A nanobody against a bacterial methyltransferase domain

The surface this nanobody covers combines the nonpolar side chains of several beta strands, the end of a helix, and surrounding loops, with charged residues scattered across it. It belongs to an S-adenosylmethionine-dependent methyltransferase domain-containing protein from a Deltaproteobacteria bacterium. Every structure and binding outcome here is a computer prediction, not a measurement.

Target sequence: MRRVDGDSGLDHLAGPAIPDTLVVEEAGLRFLVRPAVGQKTGLFIDQREHRMRVGRCASGTEVINLFAYTGGFSVHAAAAGASRVTTVDIAPDAVADAKENFRLNGIPVDRHVFAVADAFAWKPHHPAGLVVCDPPNLSTGRKSDQRARSAYRDLATEAGRMTAEDGILATASCTARLSMERWTESVAEGLRKCGRWSWLWRAGEPPDHPVAQAHPEGRYLKFALAARLPS

Starting nanobody: QVQLVETGGGSVQAGDSLTLSCAASERLSSFYKIGWYRQVPGKEREPVAALYVGIDIANYADSVEGRFTISRDNAKNTMYLRMSSLKPEDTAVYYCAARGRDLRDEKNRYWGQGTQVTVSS

Backbone model:
């Protein structure tokens, strides 16, 4: 990513303290980054390919981004021509940064929706053509595999209900507890409760993000696109 | 006022190949999804193949996967269904279809008139 503020980044790095905020670039889009705060859900390199792929699904349709953090998927969707993007996150500061990320890219915030809400309980007024569901790790701690599978299943049911017929659910997980196969089984079980679905695409780590010891969490990143079939 | 016009239907023998064409009155890039459905008399219309235009990813019904291929020529505003290893069970009226990008609007579903494909044993 490239620093795009009006000050030389080299002067900052060589002398004064690193600024509290930076503006970086991804695929021609600009994002606020806070170096003192982790960036695992907002603008991680291992999600770059998925953010671009979600953008290609967004043109001309409404989009819901659940667990949106600072709106990485939301900005890509809006820049690609989504008719309306609803950005949902429980953290007020994250939603505020998501709005600023829209402004950094010249995207009018008044045409989109920003909700500070618990995505597990939030409900839209109507389904969307694209739903993005990138939850926190639902399998942390000493939870059994079965509890983790049930959590991803139940979340998939709720996200699926938000997805219009002919629409697409983009769903992700960073859990190390479940294999890709078991995770996709849990998601599919949940989706069968709300309609008929077909997988469009399923992948682990993006091609330009090697599975190495420097990036061990990337070996467990899971991402899938499911299409909701008409009744 | 989207119009879709199928061509290429006909009668063939089991094991043969056949390619259906569907010309659209608009650019294919204006649609969210394009595809093919089929209908056997007395049964509901069923999906055969779909192409999600933005990501250029196709999916297929289980019964045709590996035998049928959806493709497109954007310059001609034309989509295709190449059907190979045809079976008598593939006998149906085939419809091309397109879905507009506002998925809340049911008027954004467009259909061709249908073309008969008959596969003899």
């Amino acid at each position: 990513m490239r620093r795009v503020d009006g000050d030389s980044g080299l002067d900052h790095l060589a002398g004064p303290a690193i600024p509290d905020t930076l503006v970086v670039e991804e695929a021609g889009l600009r994002f606020l980054v806070r170096p003192a705060v982790g960036q695992k859900t907002g603008l991680f390199i291992d999600q770059r390919e998925h953010r671009m792929r979600v953008g290609r699904c967004a043109s001309g349709t409404e989009v819901i981004n659940l667990f949106a953090y600072t709106g990485g998927f939301s900005v890509h969707a809006a820049a690609a021509g989504a008719s309306r993007v609803t950005t949902v996150d429980i953290a007020p500061d994250a939603v505020a940064d998501a709005k600023e990320n829209f402004r950094l890219n010249g995207i009018p915030v008044d045409r989109h929706v920003f909700a500070v809400a618990d995505a597990f309980a939030w409900k839209p007024h109507h389904p969307a053509g694209l739903v993005v569901c990138d939850p926190p790790n639902l399998s942390t701690g000493r939870k059994s595999d079965q509890r983790a599978r049930s959590a991803y299943r139940d979340l998939a049911t709720e996200a699926g209900r938000m997805t219009a017929e002919d629409g697409i659910l983009a769903t992700a997980s960073c859990t190390a507890r479940l294999s890709m196969e078991r995770w996709t089984e849990s998601v599919a079980e949940g989706l069968r409760k709300c309609g008929r679905w077909s997988w469009l695409w399923r992948a682990g780590e993006p091609p330009d993000h090697p599975v190495a010891q420097a990036h061990p969490e990337g070996r467990y990143l899971k991402f899938a696109l499911a299409a909701r079939l008409p009744s | 006022q989207v119009q879709l016009v199928e061509t290429g239907g006909g009668s063939v023998q089991a094991g043969d190949s056949l390619t259906l064409s569907c010309a659209a009155s608009e650019r294919l890039s204006s649609f969210y999804k394009i595809g093919w459905y089929r209908q056997v008399p007395g049964k509901e219309r069923e999906p055969v193949a779909a192409l999600y235009v933005g990501i250029d990813i196709a999916n297929y019904a289980d019964s045709v996967e590996g035998r049928f291929t959806i493709s497109r020529d954007n310059a001609k505003n034309t989509m295709y269904l190449r059907m190979s290893s045809l079976k008598p069970e593939d006998t149906a009226v085939y419809y091309c279809a397109a879905r507009g990008r506002d998925l809340r609007d049911e008027k954004n579903r467009y259909w061709g008139q249908g073309t008969q494909v008959t596969v003899s044993s």

Residues are numbered sequentially along each chain, not by an antibody scheme, and all mutations are in the binder.

At the start, the binder's CDR1 loop lays Tyr32 against the target's Ile168 and pairs Lys33 with its Asp166. In CDR2, Tyr52, Ile55, Ile57 and Asn59 cover the strands and helix. CDR3 reaches the target's loops and sends Arg99 and Arg109 to Asp166. Each mutant is made from, and compared with, the working design, meaning the best one so far.

Mutant 1. For Y32F+I55G+R109T, the predicted verdict is neutral for binding. Without a hydroxyl, the binder's Phe32 loses the hydrogen bond to the target's Gly129 backbone, but rests against Thr61, Gly167 and Ile168. Gly55 trades side-chain contact with the target's Arg56 and Cys57 for a backbone hydrogen bond to Arg56, and Thr109 gives up the salt bridge to Asp166. Gains and losses may cancel, and the starting sequence remains the working design.

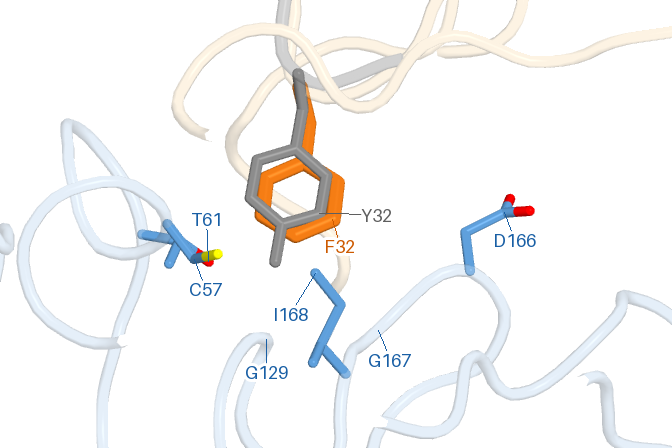
Y32F near the target's Thr61, Gly129, Gly167 and Ile168, with the old side chain in gray, the new one in orange and target residues in blue. In every panel, a dashed line is a polar contact in that particular model; the text counts only contacts that most of the models share.

Mutant 2. Y52H is expected to improve binding. Tyr52 in CDR2 lies against the target's Ile168, Leu200 and Ala227, whereas the smaller histidine keeps only Leu200. The binder's Lys33 and Leu103 gain contact with the target's Asp166 and Ala164, respectively, and its Asn59 touches Ser198 without the former hydrogen bond. The benefit may come from this resettling, since the contacts at position 52 do not explain it. Y52H is carried forward.

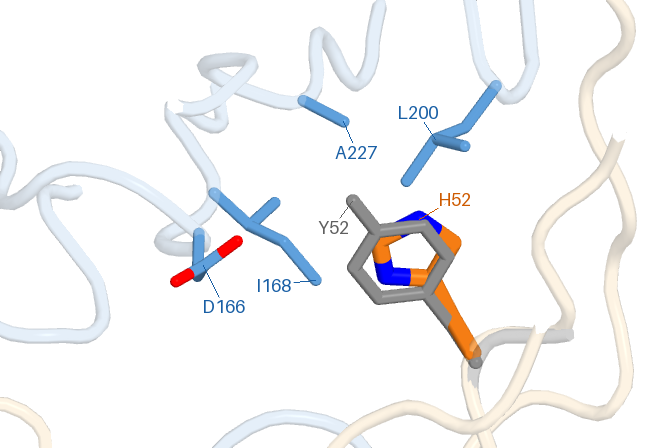
Y52H beside the target's Asp166, Ile168, Leu200 and Ala227.

Mutant 3. With R109Y, affinity for the target will probably decrease. Arg109 in CDR3 forms a salt bridge with the target's Asp166, which the uncharged tyrosine only grazes. The binder's Arg104 also loses a hydrogen bond to the target's His126. Losing the charge pair plausibly costs something in this setting, although mutant 1 absorbs that loss alongside other changes. Arg109 stays.

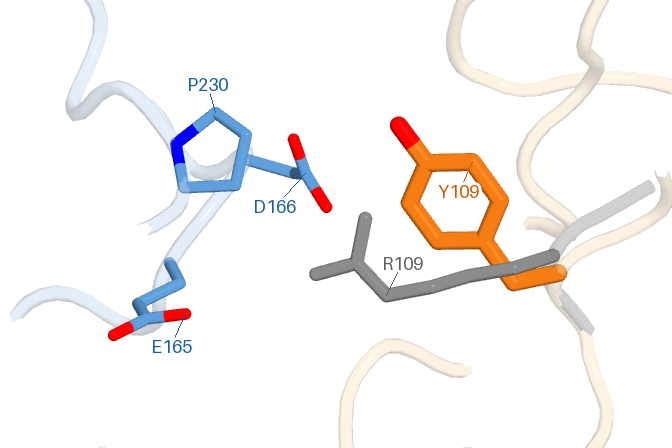
R109Y near the target's Glu165, Asp166 and Pro230.

Mutant 4. As for G54L+I55R+R104M, the binder ends up with far worse predicted binding. Beforehand, Gly54 and Ile55 in CDR2 sit by the target's Arg56, and Arg104 in CDR3 bonds with its Glu62 and His126, though near the like-charged Arg84. The mutant has no reliable placement, so its contacts cannot be read. Added bulk at 54, charge repulsion at 55 and a lost salt bridge at 104 are all possible causes. None of the mutations is kept.

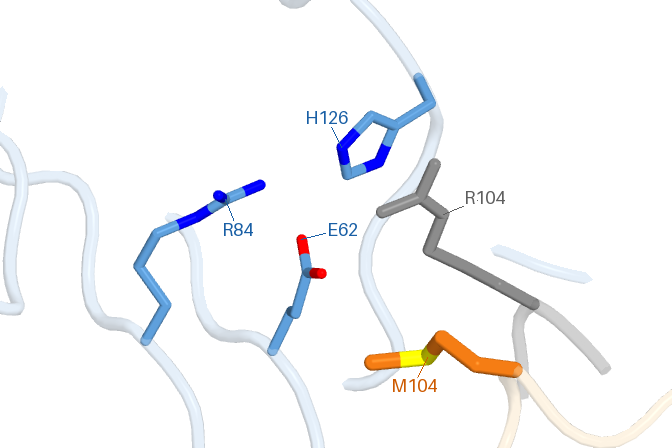
R104M, overlaid on the working design's pose, with the target's Glu62, Arg84 and His126.

Mutant 5. The computed verdict on G54S is strongly destabilizing for binding. The binder's Gly54 only brushes the target's Arg56, while serine adds a hydrogen bond to that residue's backbone. Elsewhere, the binder's Tyr32 loses touch with the target's Thr61. These changes hardly explain so large a drop. Glycine may allow a backbone turn or close approach that other residues cannot, which would also fit mutant 4. Gly54 stays.

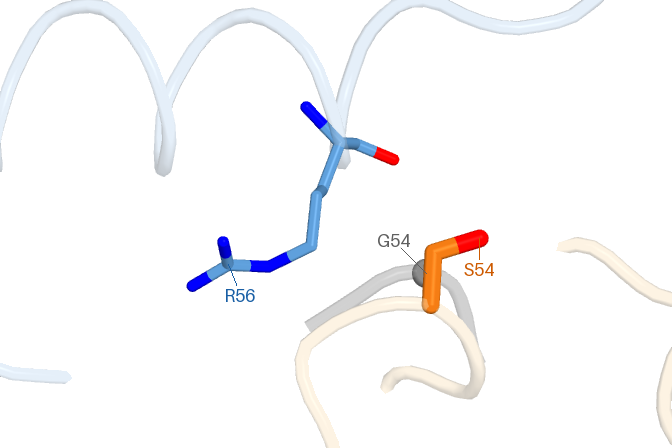
G54S next to the target's Arg56.

Mutant 6. R101H is expected to weaken binding. Like the arginine, His101 in CDR3 lies along the target's Ser59 and Gly60 and hydrogen-bonds to the Ser59 backbone. However, the bond from its own backbone to the target's Thr61 disappears, as does one from the binder's Tyr32 to the target's Cys57 backbone. The ring may shift the loop out of register, and the mutation is dropped.

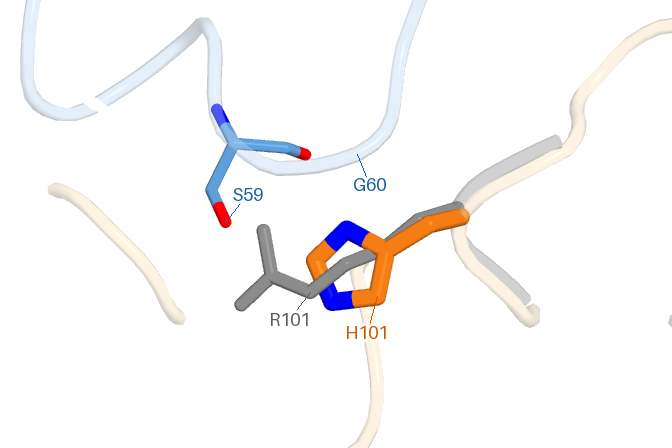
R101H against the target's Ser59 and Gly60.

Mutant 7. If D102Y is made, affinity will probably fall. Asp102 in CDR3 makes only glancing contact with the target's Gly60, while tyrosine reaches its Glu62. The added contact does not account for the decline. Aspartate often helps to shape loops and may do so here. The working design keeps Asp102.

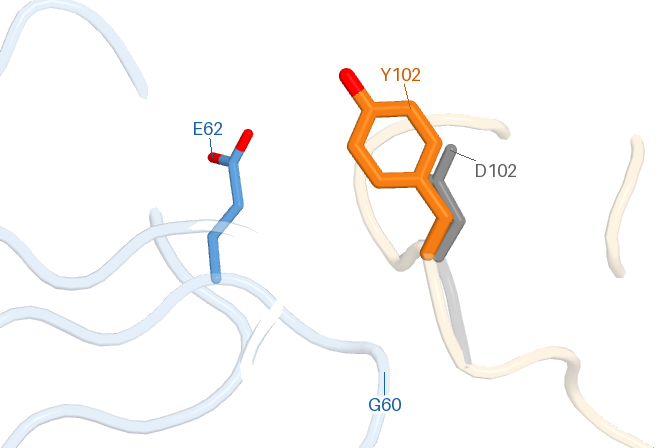
D102Y near the target's Gly60 and Glu62.

Mutant 8. As for L103I, the binder is predicted to end up binding worse. Leu103 in CDR3 nestles against the target's Gly129, Ala164 and Asp166, and isoleucine no longer reaches Asp166. The side chains are the same size, but isoleucine branches closer to the backbone, so shape is the likely issue. Leu103 is retained.

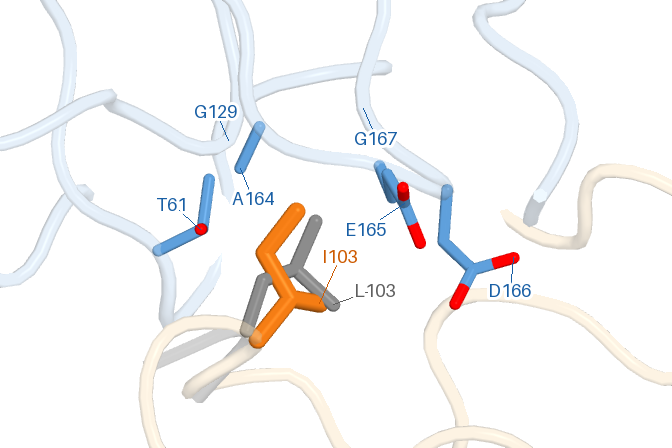
L103I among the target's Thr61, Gly129 and Ala164 to Gly167.

Mutant 9. For R101P, the modelled verdict is stabilizing for binding. The binder's Pro101 gives up arginine's interactions with the target's Ser59 but keeps the Gly60 contact and the backbone hydrogen bond to Thr61. Histidine, in mutant 6, keeps Ser59 and loses that bond. Backbone position therefore seems to matter more than side-chain reach, and proline's rigid ring may hold it in place. R101P joins Y52H in the working design.

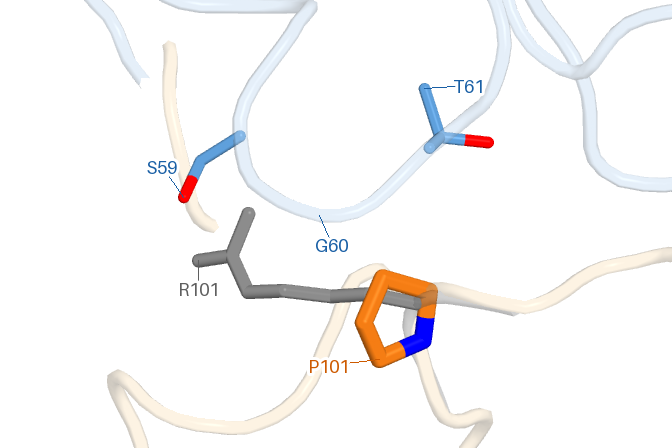
R101P beside the target's Ser59, Gly60 and Thr61.

Mutant 10. I55Y+R99K+P101G is expected to weaken binding greatly. It alters the binder's Ile55 on the target's helix, the Arg99 salt bridge to the target's Asp166, and Pro101 beside the target's Gly60 and Thr61. The model cannot settle on a convincing complex. Tyrosine may crowd the helix, lysine may pair less well, and glycine may loosen CDR3, but these effects cannot be separated. The working design is unchanged.

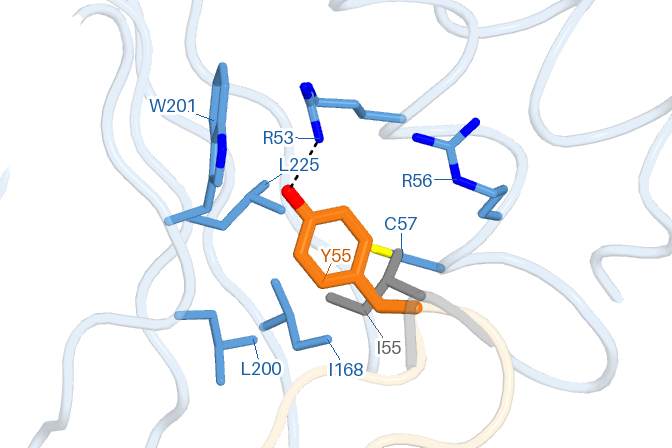
I55Y with the target's Arg53, Arg56, Cys57, Ile168, Leu200, Trp201 and Leu225.

Mutant 11. With H52Y+N59I+G100P, affinity will probably increase. The restored Tyr52 again covers the target's Ile168, Leu200 and Ala227, and now also touches Asp166 and hydrogen-bonds to its backbone. Ile59 keeps contact with the target's Ser198 but loses Leu200. Position 100 has no lasting target contact before or after, though proline may stiffen CDR3. No single mutation can take the credit, and mutant 2 suggests that the value of Tyr52 depends on its surroundings. All three are carried forward, bringing the binder's Glu106 close to the target's like-charged Glu165.

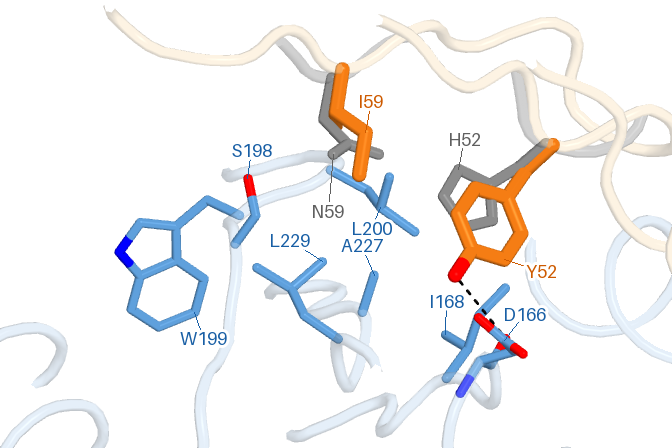
H52Y+N59I with the target's Asp166, Ile168, Ser198, Leu200 and Ala227.

Mutant 12. As for E106R, the binder ends up binding about as well as before in the prediction. Arginine at this CDR3 position turns the like-charge encounter with the target's Glu165 into a salt bridge. That looks attractive, but if the pair is exposed to water, it may be worth little. Glu106 stays.

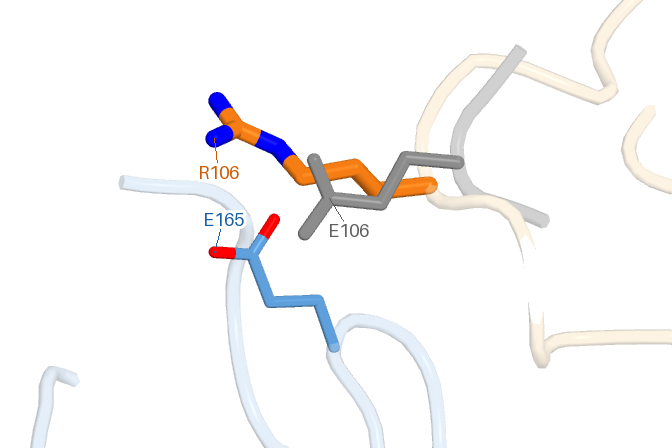
E106R next to the target's Glu165.

Mutant 13. The predicted verdict on E106G is neutral for binding. Glycine removes the binder's negative charge near the target's Glu165 and makes no persistent contact of its own. Since repulsion, attraction and no side chain all fare alike, position 106 appears to contribute little. The working design stands.

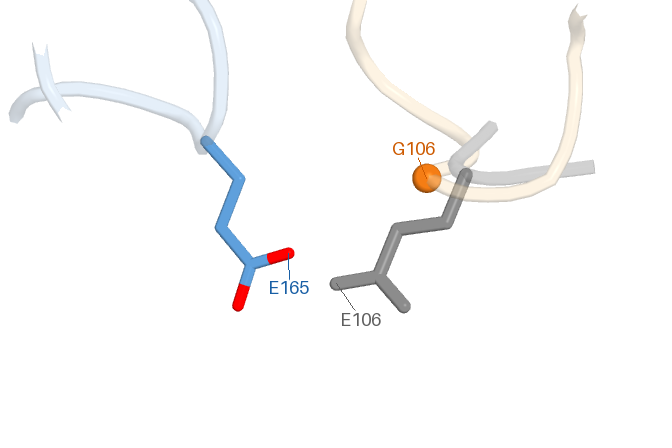
E106G near the target's Glu165.

Mutant 14. R109K is expected to leave binding about as it is. The binder's Lys109 preserves the salt bridge to the target's Asp166, suggesting that arginine's particular shape is unnecessary here. With no clear gain, Arg109 remains.

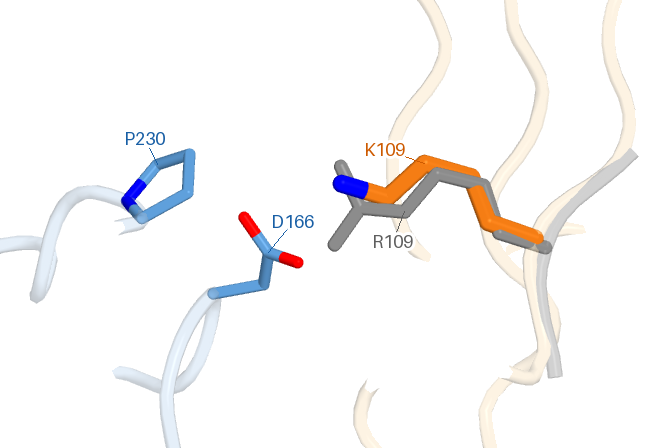
R109K with the target's Asp166 and Pro230.

Mutant 15. In the event of I55D+R99I+P101N, affinity will probably drop sharply. Aspartate replaces the binder's nonpolar contact with the target's Arg56 and Cys57, isoleucine removes a positive partner for Asp166, and asparagine replaces the proline against Gly60 and Thr61. No trustworthy binding arrangement emerges. The positions are those of mutant 10, and again the cause cannot be narrowed to one. The mutant is set aside.

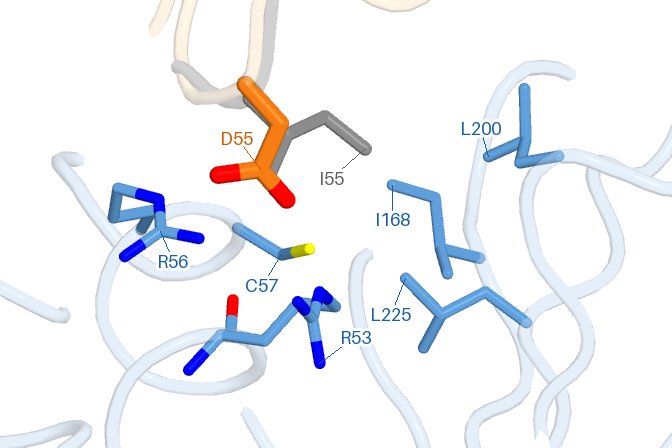
I55D, overlaid on the working design's pose, with the target's Arg53, Arg56, Cys57, Ile168 and Leu200.

Mutant 16. As for R99E, the binder is computed to bind worse. Glu99 in CDR3 still lies against the target's Asp166, but now presents a like charge where arginine forms a salt bridge. In contrast to position 106, charge seems to matter here, perhaps because the side chains are in direct contact. Arg99 is kept.

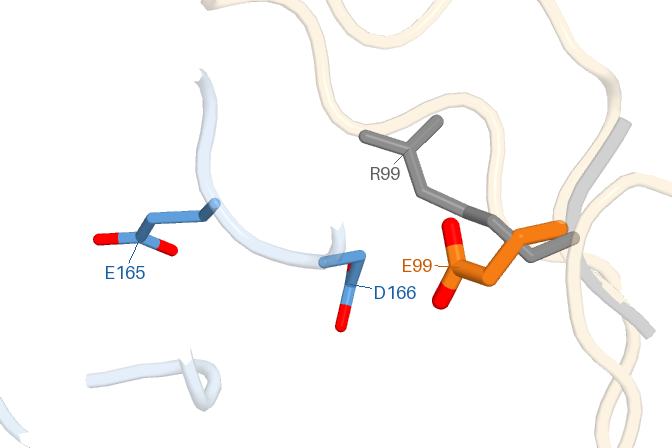
R99E beside the target's Glu165 and Asp166.

Mutant 17. For R104I+E106H+R109Y, the modelled verdict is neutral for binding. The binder's Arg104 by now only leans on the target's His126, and isoleucine keeps that contact while adding Glu62. His106 makes no stable contact, ending the like-charge pairing with the target's Glu165. Tyr109 replaces the salt bridge to the target's Asp166 with a hydrogen bond. It lacks this bond in mutant 3, which may partly explain the different outcomes. The working design does not change.

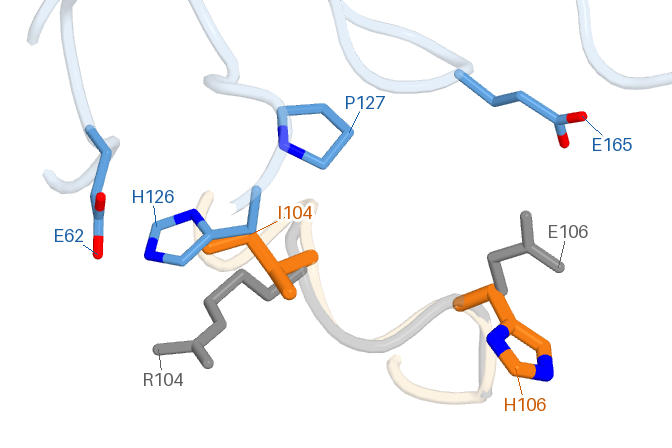
R104I+E106H with the target's Glu62, His126, Pro127 and Glu165.

The best design overall is mutant 11, which differs from the start by N59I+G100P+R101P, with position 52 back to tyrosine. It is predicted to bind far better than the starting nanobody, and its interface is modelled with confidence.

Final nanobody: QVQLVETGGGSVQAGDSLTLSCAASERLSSFYKIGWYRQVPGKEREPVAALYVGIDIAIYADSVEGRFTISRDNAKNTMYLRMSSLKPEDTAVYYCAARPPDLRDEKNRYWGQGTQVTVSS

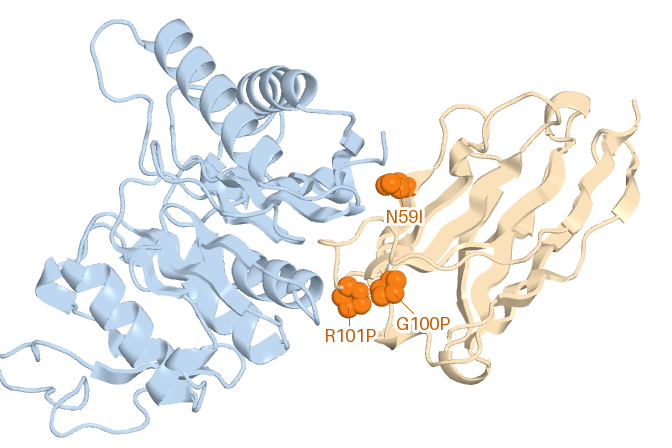
The final complex, with the target in pale blue, the binder in pale orange and side chains that differ from the start as orange spheres.

The predictions favor a binder that surrounds the target's Asp166 with positive charge, here from Lys33, Arg99 and Arg109. Position 109 is flexible, accepting lysine and, in some combinations, an uncharged residue. The target's Ile168, Leu200, Trp201 and Ala227 are covered by the binder's aromatic Tyr32 and Tyr52 and nonpolar Ile57, though histidine can also serve at 52. The binder's Ile55 rests on the helix and Ile59 on the target's Ser198, but neither is tested alone.

Elsewhere, the predictions favor fit and backbone shape: glycine at binder position 54, leucine at 103, and proline at 101, where the backbone bonds to the target's Thr61. They argue against a side chain at 54, a negative charge at 99, histidine at 101, tyrosine at 102, isoleucine at 103, and changing 55, 99 and 101 together. An added contact is not enough by itself, as the salt bridge from position 106 brings no clear predicted gain.